# Refining a minibinder against the peptidase domain of FapD

The binder covers a mixed surface on the peptidase C39 domain of FapD, a probable functional amyloid protease from Pseudomonas aeruginosa. A loop presents an aspartate beside a phenylalanine, a strand contributes a tyrosine, and neighbouring helices offer nonpolar side chains among polar and charged ones.

Target sequence: QKTDFSCGAAALATILEKAYGAPLDEQAVIQGMLAHADPEIVRTQGFSMLDMKRYVESMGMRARGYRIEAAQLEQLKIPAIVLMEIRGYKHFVVLQRTQGEYVYVGDPALGHKRYALTEFAKGWNGIVFAV

The starting minibinder, 82 residues long: SDDDRVYRAHVLGVFERRRDGRTEYVVIVVAYDEDGRRLPPIWIVGRDERRLRRIARRYRDDRDALNRLVRRAVRGDDVIEV

Here is the predicted structure of the unmutated complex.
Amino acid sequence: QKTDFSCGAAALATILEKAYGAPLDEQAVIQGMLAHADPEIVRTQGFSMLDMKRYVESMGMRARGYRIEAAQLEQLKIPAIVLMEIRGYKHFVVLQRTQGEYVYVGDPALGHKRYALTEFAKGWNGIVFAV
Amino acid sequence: SDDDRVYRAHVLGVFERRRDGRTEYVVIVVAYDEDGRRLPPIWIVGRDERRLRRIARRYRDDRDALNRLVRRAVRGDDVIEV
Repeated sequence: QKTDFSCGAAALATILEKAYGAPLDEQAVIQGMLAHADPEIVRTQGFSMLDMKRYVESMGMRARGYRIEAAQLEQLKIPAIVLMEIRGYKHFVVLQRTQGEYVYVGDPALGHKRYALTEFAKGWNGIVFAV
Repeated sequence: SDDDRVYRAHVLGVFERRRDGRTEYVVIVVAYDEDGRRLPPIWIVGRDERRLRRIARRYRDDRDALNRLVRRAVRGDDVIEV
């Protein structure tokens, strides 16, 4: 089971490997993000979307956060990361697909999970980080 | 020990960081509570890469040492400079 301080790095590594074929694991992504991040903030709060964006852009790729409504998730056709809060616990997960009233995610800590769209929307800030 | 509890924990890796324009090396250890929630990560920081990689290997290979480290960190010592 993986840690929450690095869950953004794990989610990003998953997208980079599976969607873009990049041979980067969680450790490599953490290293890339940590080289320029404020280490005290990372230690206490974890990596941010800005940390992820800076790293992705340093590799020549594009990344951007978009504010969207839950009803628009099925329209998203590119790999994406979302920030969820579930049972008081915030972490980044990979958005896998939306089908019917369900959202499927790859959670770096919990594995593959399915959420009712209404429950997903309660724990989600409306931002999708697209790579 | 004061607490015989065994924590689920592992060495995440050995990393570099910059501090005041200098390179330091960090061993990061993560541990979990009974509910699977993250405990504050343990950072072991130093300037000697070889020493930090040796420390990481010790905690990968010696589960009793790792658990003792986590027990100390839970009591408040979660950043260690070496």

All structures and binding outcomes here are computed, not measured. Each candidate is built from the best design so far, the incumbent, and compared with it. Residues of FapD are always marked as the target's; all others belong to the binder.

At the start, the binder's first strand runs along the target helix bearing Gln27, Ile30, Gln31 and Leu34. Binder residues Leu12, Ile28 and Pro41 gather around target Phe5, while Trp43 and Val79 lie against target Arg43.

## Around the target's aspartate and phenylalanine

The first candidate changes arginine 38 to proline. The arginine sits in a loop, where it rests against target Asp4 and makes a backbone hydrogen bond to target Tyr89. Carrying this substitution, the binder is predicted to interact with the target far more strongly than the starting design does, and it becomes the incumbent.

Pro38 gives up the hydrogen bond but lies against both target residues. Leu12 gains contact with target Ser6 and Trp43 with target Phe5, while Arg17 and Trp43 leave target Pro39. Proline's ring restricts the backbone, so it may hold the loop in a shape that suits this surface.

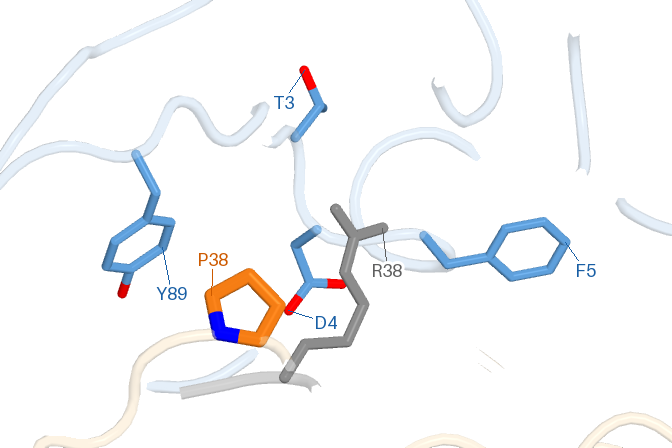
Arginine 38 to proline near target Asp4, Phe5 and Tyr89, with the old side chain gray, the new one orange and target residues blue. Only one of the repeated predictions is pictured each time, with dashes for its possible hydrogen bonds; the description keeps to bonds found in a majority of the models.

Next comes tyrosine 32 to arginine, on the second strand. The tyrosine leans on target Asp4 and hydrogen-bonds to it. Relative to the incumbent, the substitution makes a far poorer predicted binder.

Arg32 forms a salt bridge with target Asp4, but the tyrosine's packing is gone and Arg37 loses touch with target Tyr89. In this setting, a charge pair apparently does not repay the loss of close fit.

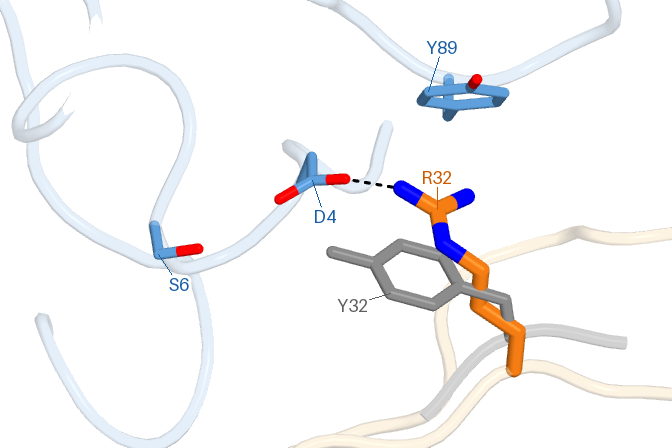
Tyrosine 32 to arginine, with target Asp4, Ser6 and Tyr89.

On the first strand, a candidate changes leucine 12 to isoleucine. The leucine touches target Phe5, Ser6 and Ile30 and makes a backbone hydrogen bond to target Gln27. Predicted binding after the substitution is weaker, so leucine stays.

Ile12 keeps only the contact with target Ile30, and new polar links from Val14, Asp33 and Asp35 do not make up the difference. Isoleucine is the same size as leucine but branches closer to the backbone, a shape that probably fits less well here.

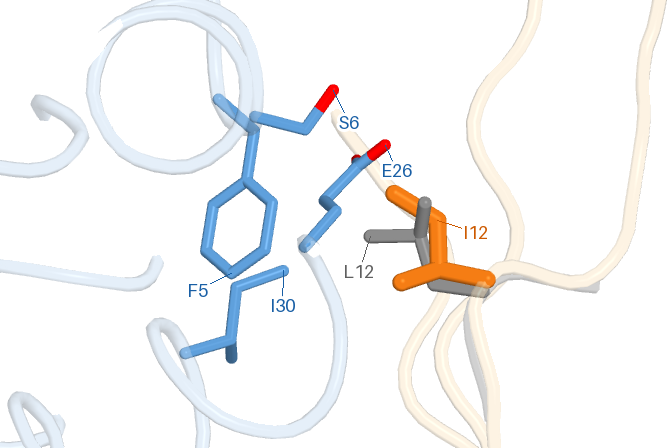
Leucine 12 to isoleucine, with target Phe5, Ser6, Glu26 and Ile30.

Back in the loop, proline 38 to phenylalanine replaces the residue lying against target Asp4 and Tyr89. This candidate is expected to bind far more loosely than the incumbent and is set aside.

Phe38 retains both contacts and also reaches target Ala109. However, Leu12 loses target Ser6, Val30 loses target Phe5, and Arg37 loses target Tyr89. A bulky ring without proline's backbone restraint may unsettle the surrounding interface.

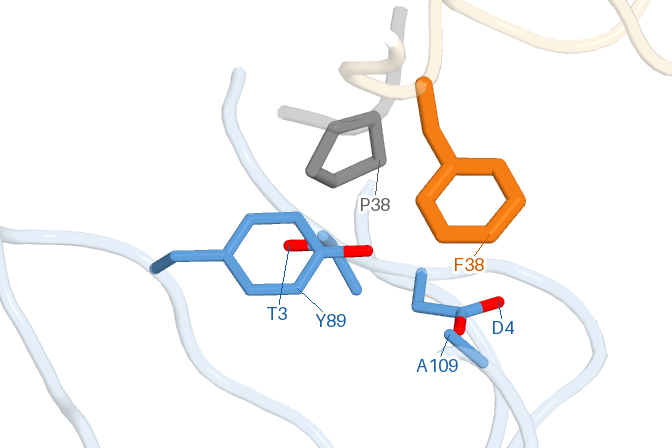
Proline 38 to phenylalanine, with target Asp4, Tyr89 and Ala109.

## The strands and the target's helices

One candidate combines histidine 10 to arginine, glutamate 16 to arginine, arginine 18 to histidine and tyrosine 32 to arginine. On the first strand, His10 and Arg18 have no lasting contact with the target, and Glu16 makes a backbone hydrogen bond to target Gln31. Tyr32 engages target Asp4. With all four substitutions, the binder forms a stronger modelled interaction than the incumbent, and the set is carried forward.

Arg10 now pairs with target Glu26 and Arg32 with target Asp4. Arg16 preserves the backbone bond, and His18 finds no regular partner. Matching the target's acidic groups may help, but no single substitution can take the credit. Arg32, strongly unfavorable alone, is at least tolerated in this company.

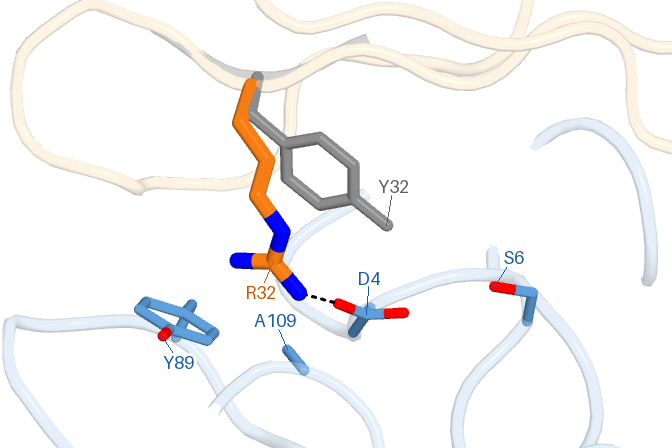
Tyrosine 32 to arginine within the combined candidate, with target Asp4, Ser6, Tyr89 and Ala109.

Arginine 16 to serine alters a residue whose backbone bonds to target Gln31. Relative to the incumbent, it gives a roughly equivalent predicted binder, and Arg16 is retained.

Serine keeps the same bond. Elsewhere, Val14, Arg19 and Trp43 gain contacts, while Arg37 loses its hydrogen bond to the backbone of target Arg87. Position 16 seems to work mainly through its backbone, which either residue can supply.

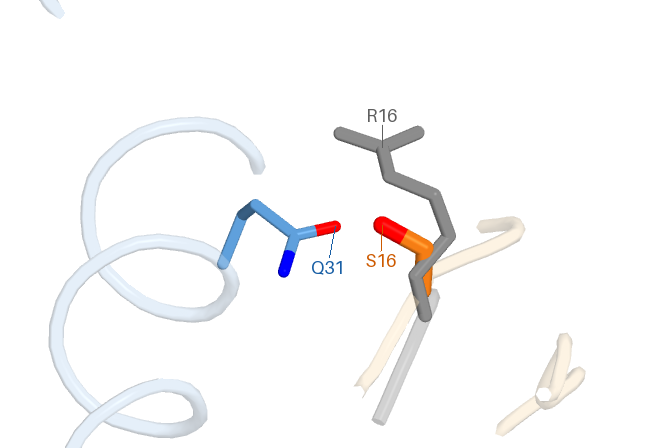
Arginine 16 to serine beside target Gln31.

Another combination changes leucine 12 to tyrosine, valine 14 to leucine, tryptophan 43 to phenylalanine and valine 79 to glutamate. In the incumbent, Leu12 meets target Phe5 and Ser6, and Val14 grazes target Gln27. Trp43, on the third strand, touches target Phe5, Val42 and Arg43; Val79, on the fourth, also touches target Arg43. Computed binding after these substitutions is far weaker, and none is kept.

Tyr12 leaves target Phe5 and hydrogen-bonds to target Ser6 and Glu26, while Arg10 loses its salt bridge. Leu14 remains peripheral, and Phe43 misses target Val42. Glu79 pairs with target Arg43 but sits near the like charge of target Glu40. Lost packing and charge repulsion could both contribute.

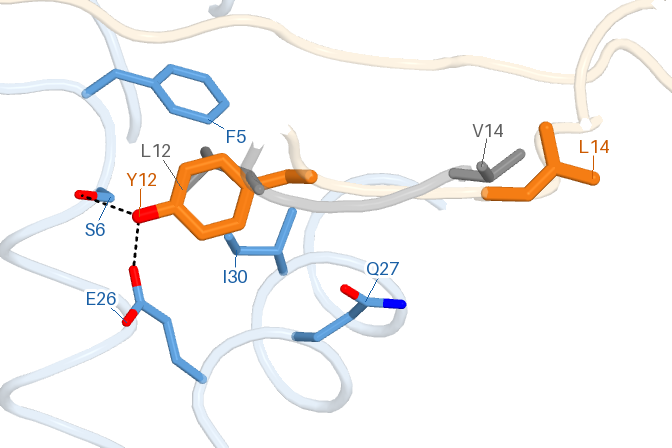
Leucine 12 to tyrosine and valine 14 to leucine, with target Phe5, Ser6, Glu26, Gln27 and Ile30.

Tryptophan 43 to phenylalanine is then tried alone, replacing the ring system that spans target Phe5, Val42 and Arg43. The prediction is for far looser binding than the incumbent's, so tryptophan stays.

No reliable placement of the binder emerges, leaving no new contacts to inspect. Phenylalanine may be too small to bridge the target's loop and helix as well as tryptophan does.

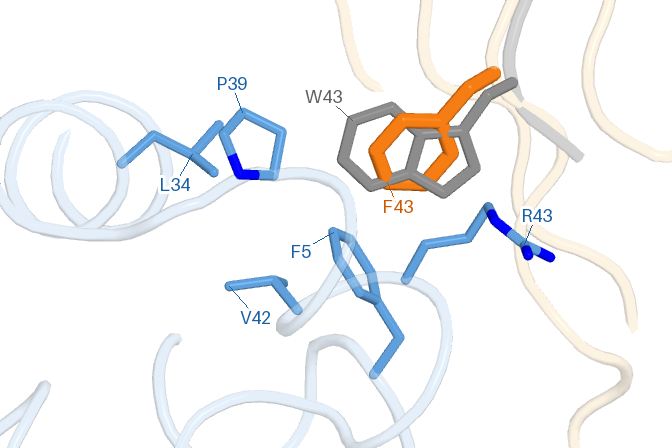
Tryptophan 43 to phenylalanine, with target Phe5, Pro39, Val42 and Arg43.

## The binder's loop and the strands around it

Proline 38 to arginine restores the starting residue where proline meets target Asp4 and Tyr89. Carrying it, the binder has a far weaker predicted interaction than the incumbent.

Its position on the target is uncertain, so contacts cannot explain the result. The outcome does fit the idea that the loop benefits from proline's rigidity.

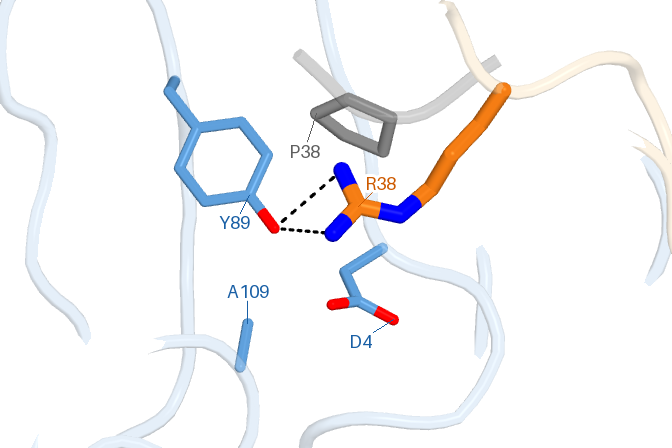
Proline 38 to arginine, with target Asp4, Tyr89 and Ala109.

The next candidate joins leucine 12 to isoleucine, arginine 16 to glutamate, valine 30 to threonine and proline 38 to arginine. Beforehand, Leu12 and the second strand's Val30 both touch target Phe5, Arg16 bonds to target Gln31, and Pro38 meets target Asp4 and Tyr89. Relative to the incumbent, the set makes a far poorer predicted binder and is dropped.

Ile12 and Thr30 still touch target Phe5, though Ile12 loses target Ser6, and Glu16 keeps the backbone bond. Arg38 trades target Tyr89 for target Thr3, and Trp43 comes away from target Phe5 and Val42. Arg38 is very costly by itself, so this result says little about its companions.

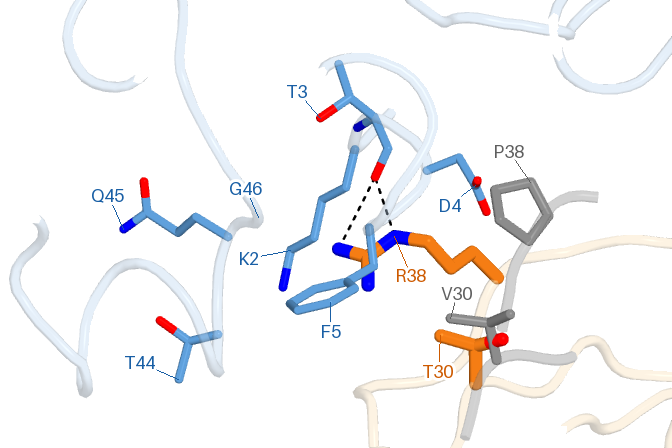
Proline 38 to arginine and valine 30 to threonine, with target Thr3, Asp4 and Phe5.

Valine 79 to leucine lengthens a side chain that rests on target Arg43. Predicted binding after this substitution is stronger, and the candidate becomes the incumbent.

Leu79 has the same partner, so the contacts alone do not explain the gain. Leucine may cover the nonpolar stem of the target's arginine more fully.

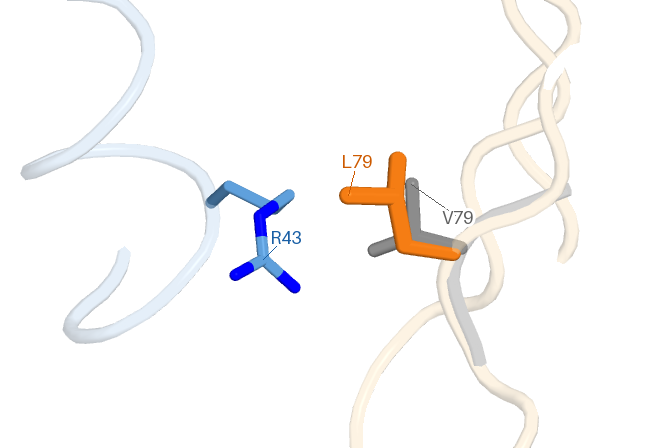
Valine 79 to leucine beside target Arg43.

With Leu79 in place, proline 38 to arginine again replaces the ring next to target Asp4 and Tyr89. The candidate is expected to bind far more loosely than the incumbent, and proline remains.

This time Arg38 touches both target residues, and Val30 and Arg32 gain contacts with target Thr3 and Lys2, respectively. Trp43, however, loses target Phe5. Reaching proline's partners appears to be no substitute for its effect on loop shape.

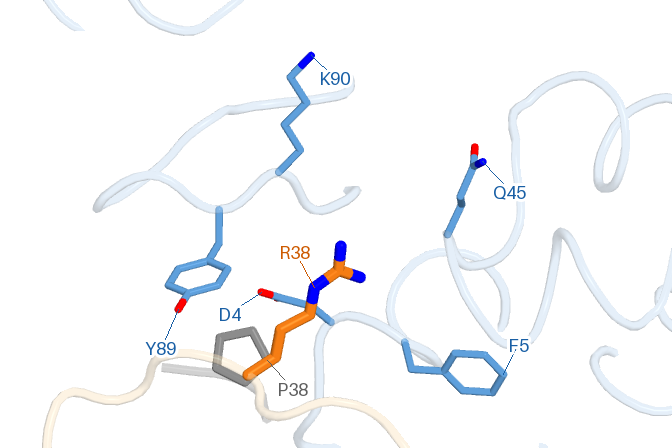
Proline 38 to arginine, with target Asp4, Phe5, Tyr89 and Lys90.

## The rim and the centre of the interface

Arginine 60 to threonine falls in the binder's first helix, where the arginine only brushes target Gln27. Carrying threonine, the binder forms a far weaker modelled interaction than the incumbent, so Arg60 stays.

There is no dependable bound arrangement, and so slight a contact does not explain the loss. Threonine tends to be unfavorable in helices and might disturb the binder's own fold.

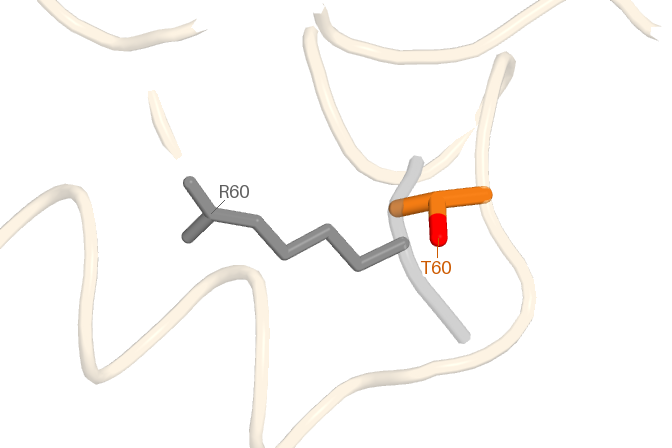
Arginine 60 to threonine, with the old binder laid onto the new pose and no target residue close enough to draw.

A further candidate changes arginine 16 to glutamate, histidine 18 to glutamate, valine 30 to isoleucine and proline 38 to phenylalanine. Arg16 bonds to target Gln31, His18 has no regular partner, Val30 touches target Phe5, and Pro38 meets target Asp4 and Tyr89. Against the incumbent, these substitutions make a far poorer predicted binder, and none is adopted.

The glutamates leave the contacts at their positions unchanged, while Ile30 only skims target Phe5 and Ser6. Phe38 keeps proline's partners and adds a backbone hydrogen bond to target Tyr89, but Arg32 loses its salt bridge. Phe38 is a likely contributor, given its earlier result alone.

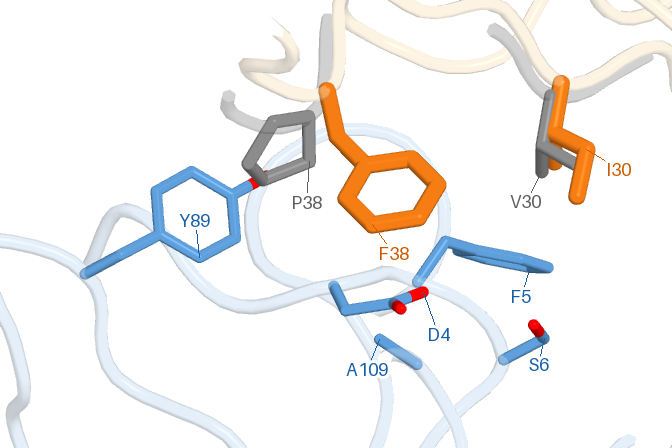
Proline 38 to phenylalanine and valine 30 to isoleucine, with target Asp4, Phe5, Ser6 and Tyr89.

Tryptophan 43 to phenylalanine is now tried alongside Leu79, with the tryptophan still contacting target Phe5, Val42 and Arg43. Computed binding after the substitution is far weaker, and Trp43 is retained.

Again the binder cannot be placed with confidence. The longer side chain at position 79 does not seem to relieve the need for the larger ring system.

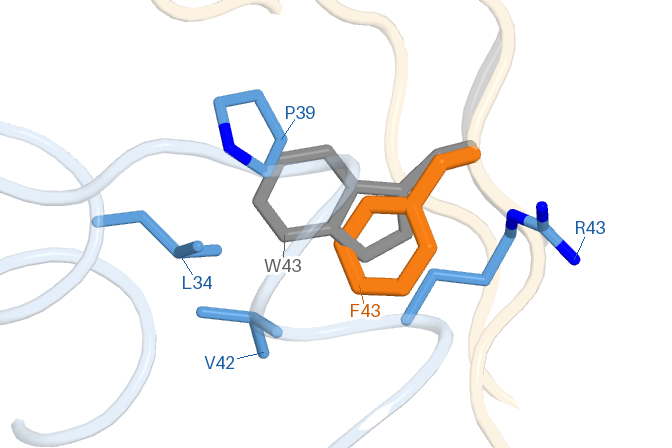
Tryptophan 43 to phenylalanine, with the old binder laid onto the new pose near target Leu34, Pro39, Val42 and Arg43.

Proline 38 to leucine puts another nonpolar residue where proline touches target Asp4 and Tyr89. This candidate is predicted to bind far more loosely than the incumbent and is set aside.

Its bound position is too uncertain to interpret. Since charged, aromatic and aliphatic replacements all fall short, proline's backbone geometry probably matters more than its nonpolar character.

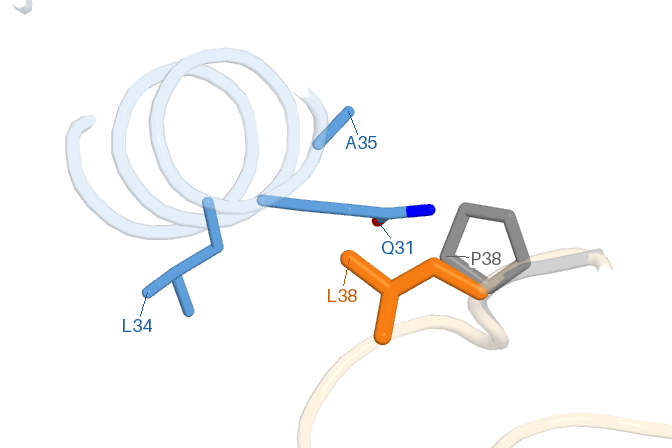
Proline 38 to leucine, with the old binder laid onto the new pose near target Gln31, Leu34 and Ala35.

On the first strand, arginine 17 to isoleucine changes a residue lying against target Pro39. Carrying isoleucine, the binder forms a stronger predicted interaction than the incumbent, and the substitution is kept.

Ile17 touches target Leu34 as well as target Pro39, and Trp43 also reaches that proline. A compact hydrocarbon side chain plausibly suits this nonpolar patch better than a flexible, charged one.

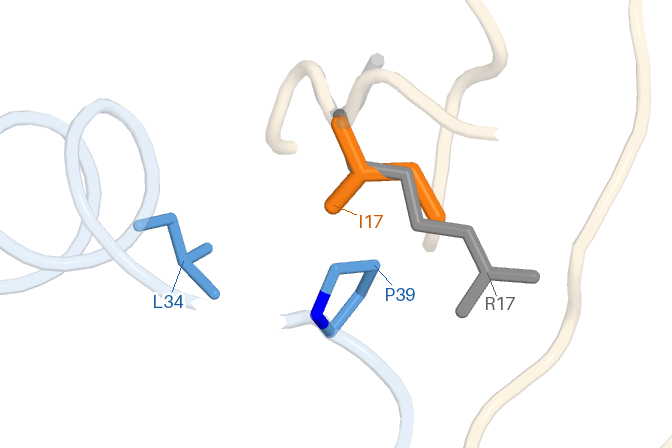
Arginine 17 to isoleucine, with target Leu34 and Pro39.

## The whole interface

The best design overall is the Ile17 candidate, which also carries Arg10, Arg16, His18, Arg32, Pro38 and Leu79. It is predicted to bind far more strongly than the start, and its interface is modelled with confidence.

Its sequence: SDDDRVYRARVLGVFRIHRDGRTEYVVIVVARDEDGRPLPPIWIVGRDERRLRRIARRYRDDRDALNRLVRRAVRGDDLIEV

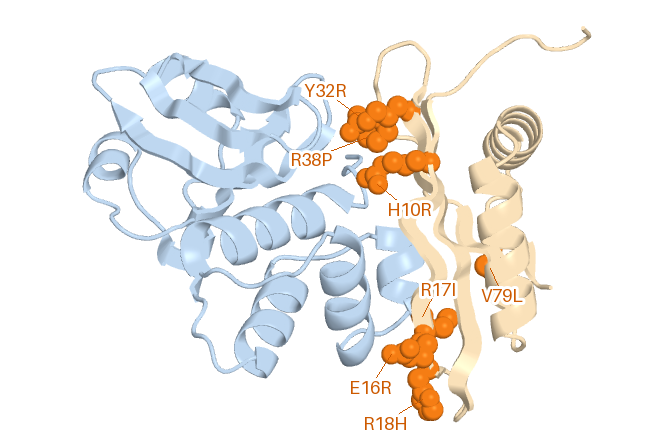
The final complex, with the target pale blue, the binder pale orange and side chains that differ from the start as orange spheres.

The predictions favor a closely fitted nonpolar centre. Leu12, Ile28, Val30, Pro41 and Trp43 surround target Phe5, and Phe15 lies along the helix bearing target Ile30. Single substitutions support proline at 38 beside target Asp4 and Tyr89, tryptophan at 43, leucine at 12 and 79, and isoleucine at 17 against target Leu34 and Pro39.

Around that centre, the favored design pairs Arg10 with target Glu26 and Arg32 with target Asp4, although the support for these comes only from a combination. Position 16 bonds through its backbone and accepts arginine or serine. The predictions argue against replacing Pro38, shrinking Trp43, moving the branch point of Leu12, introducing Arg32 alone, or putting threonine in place of the helical Arg60.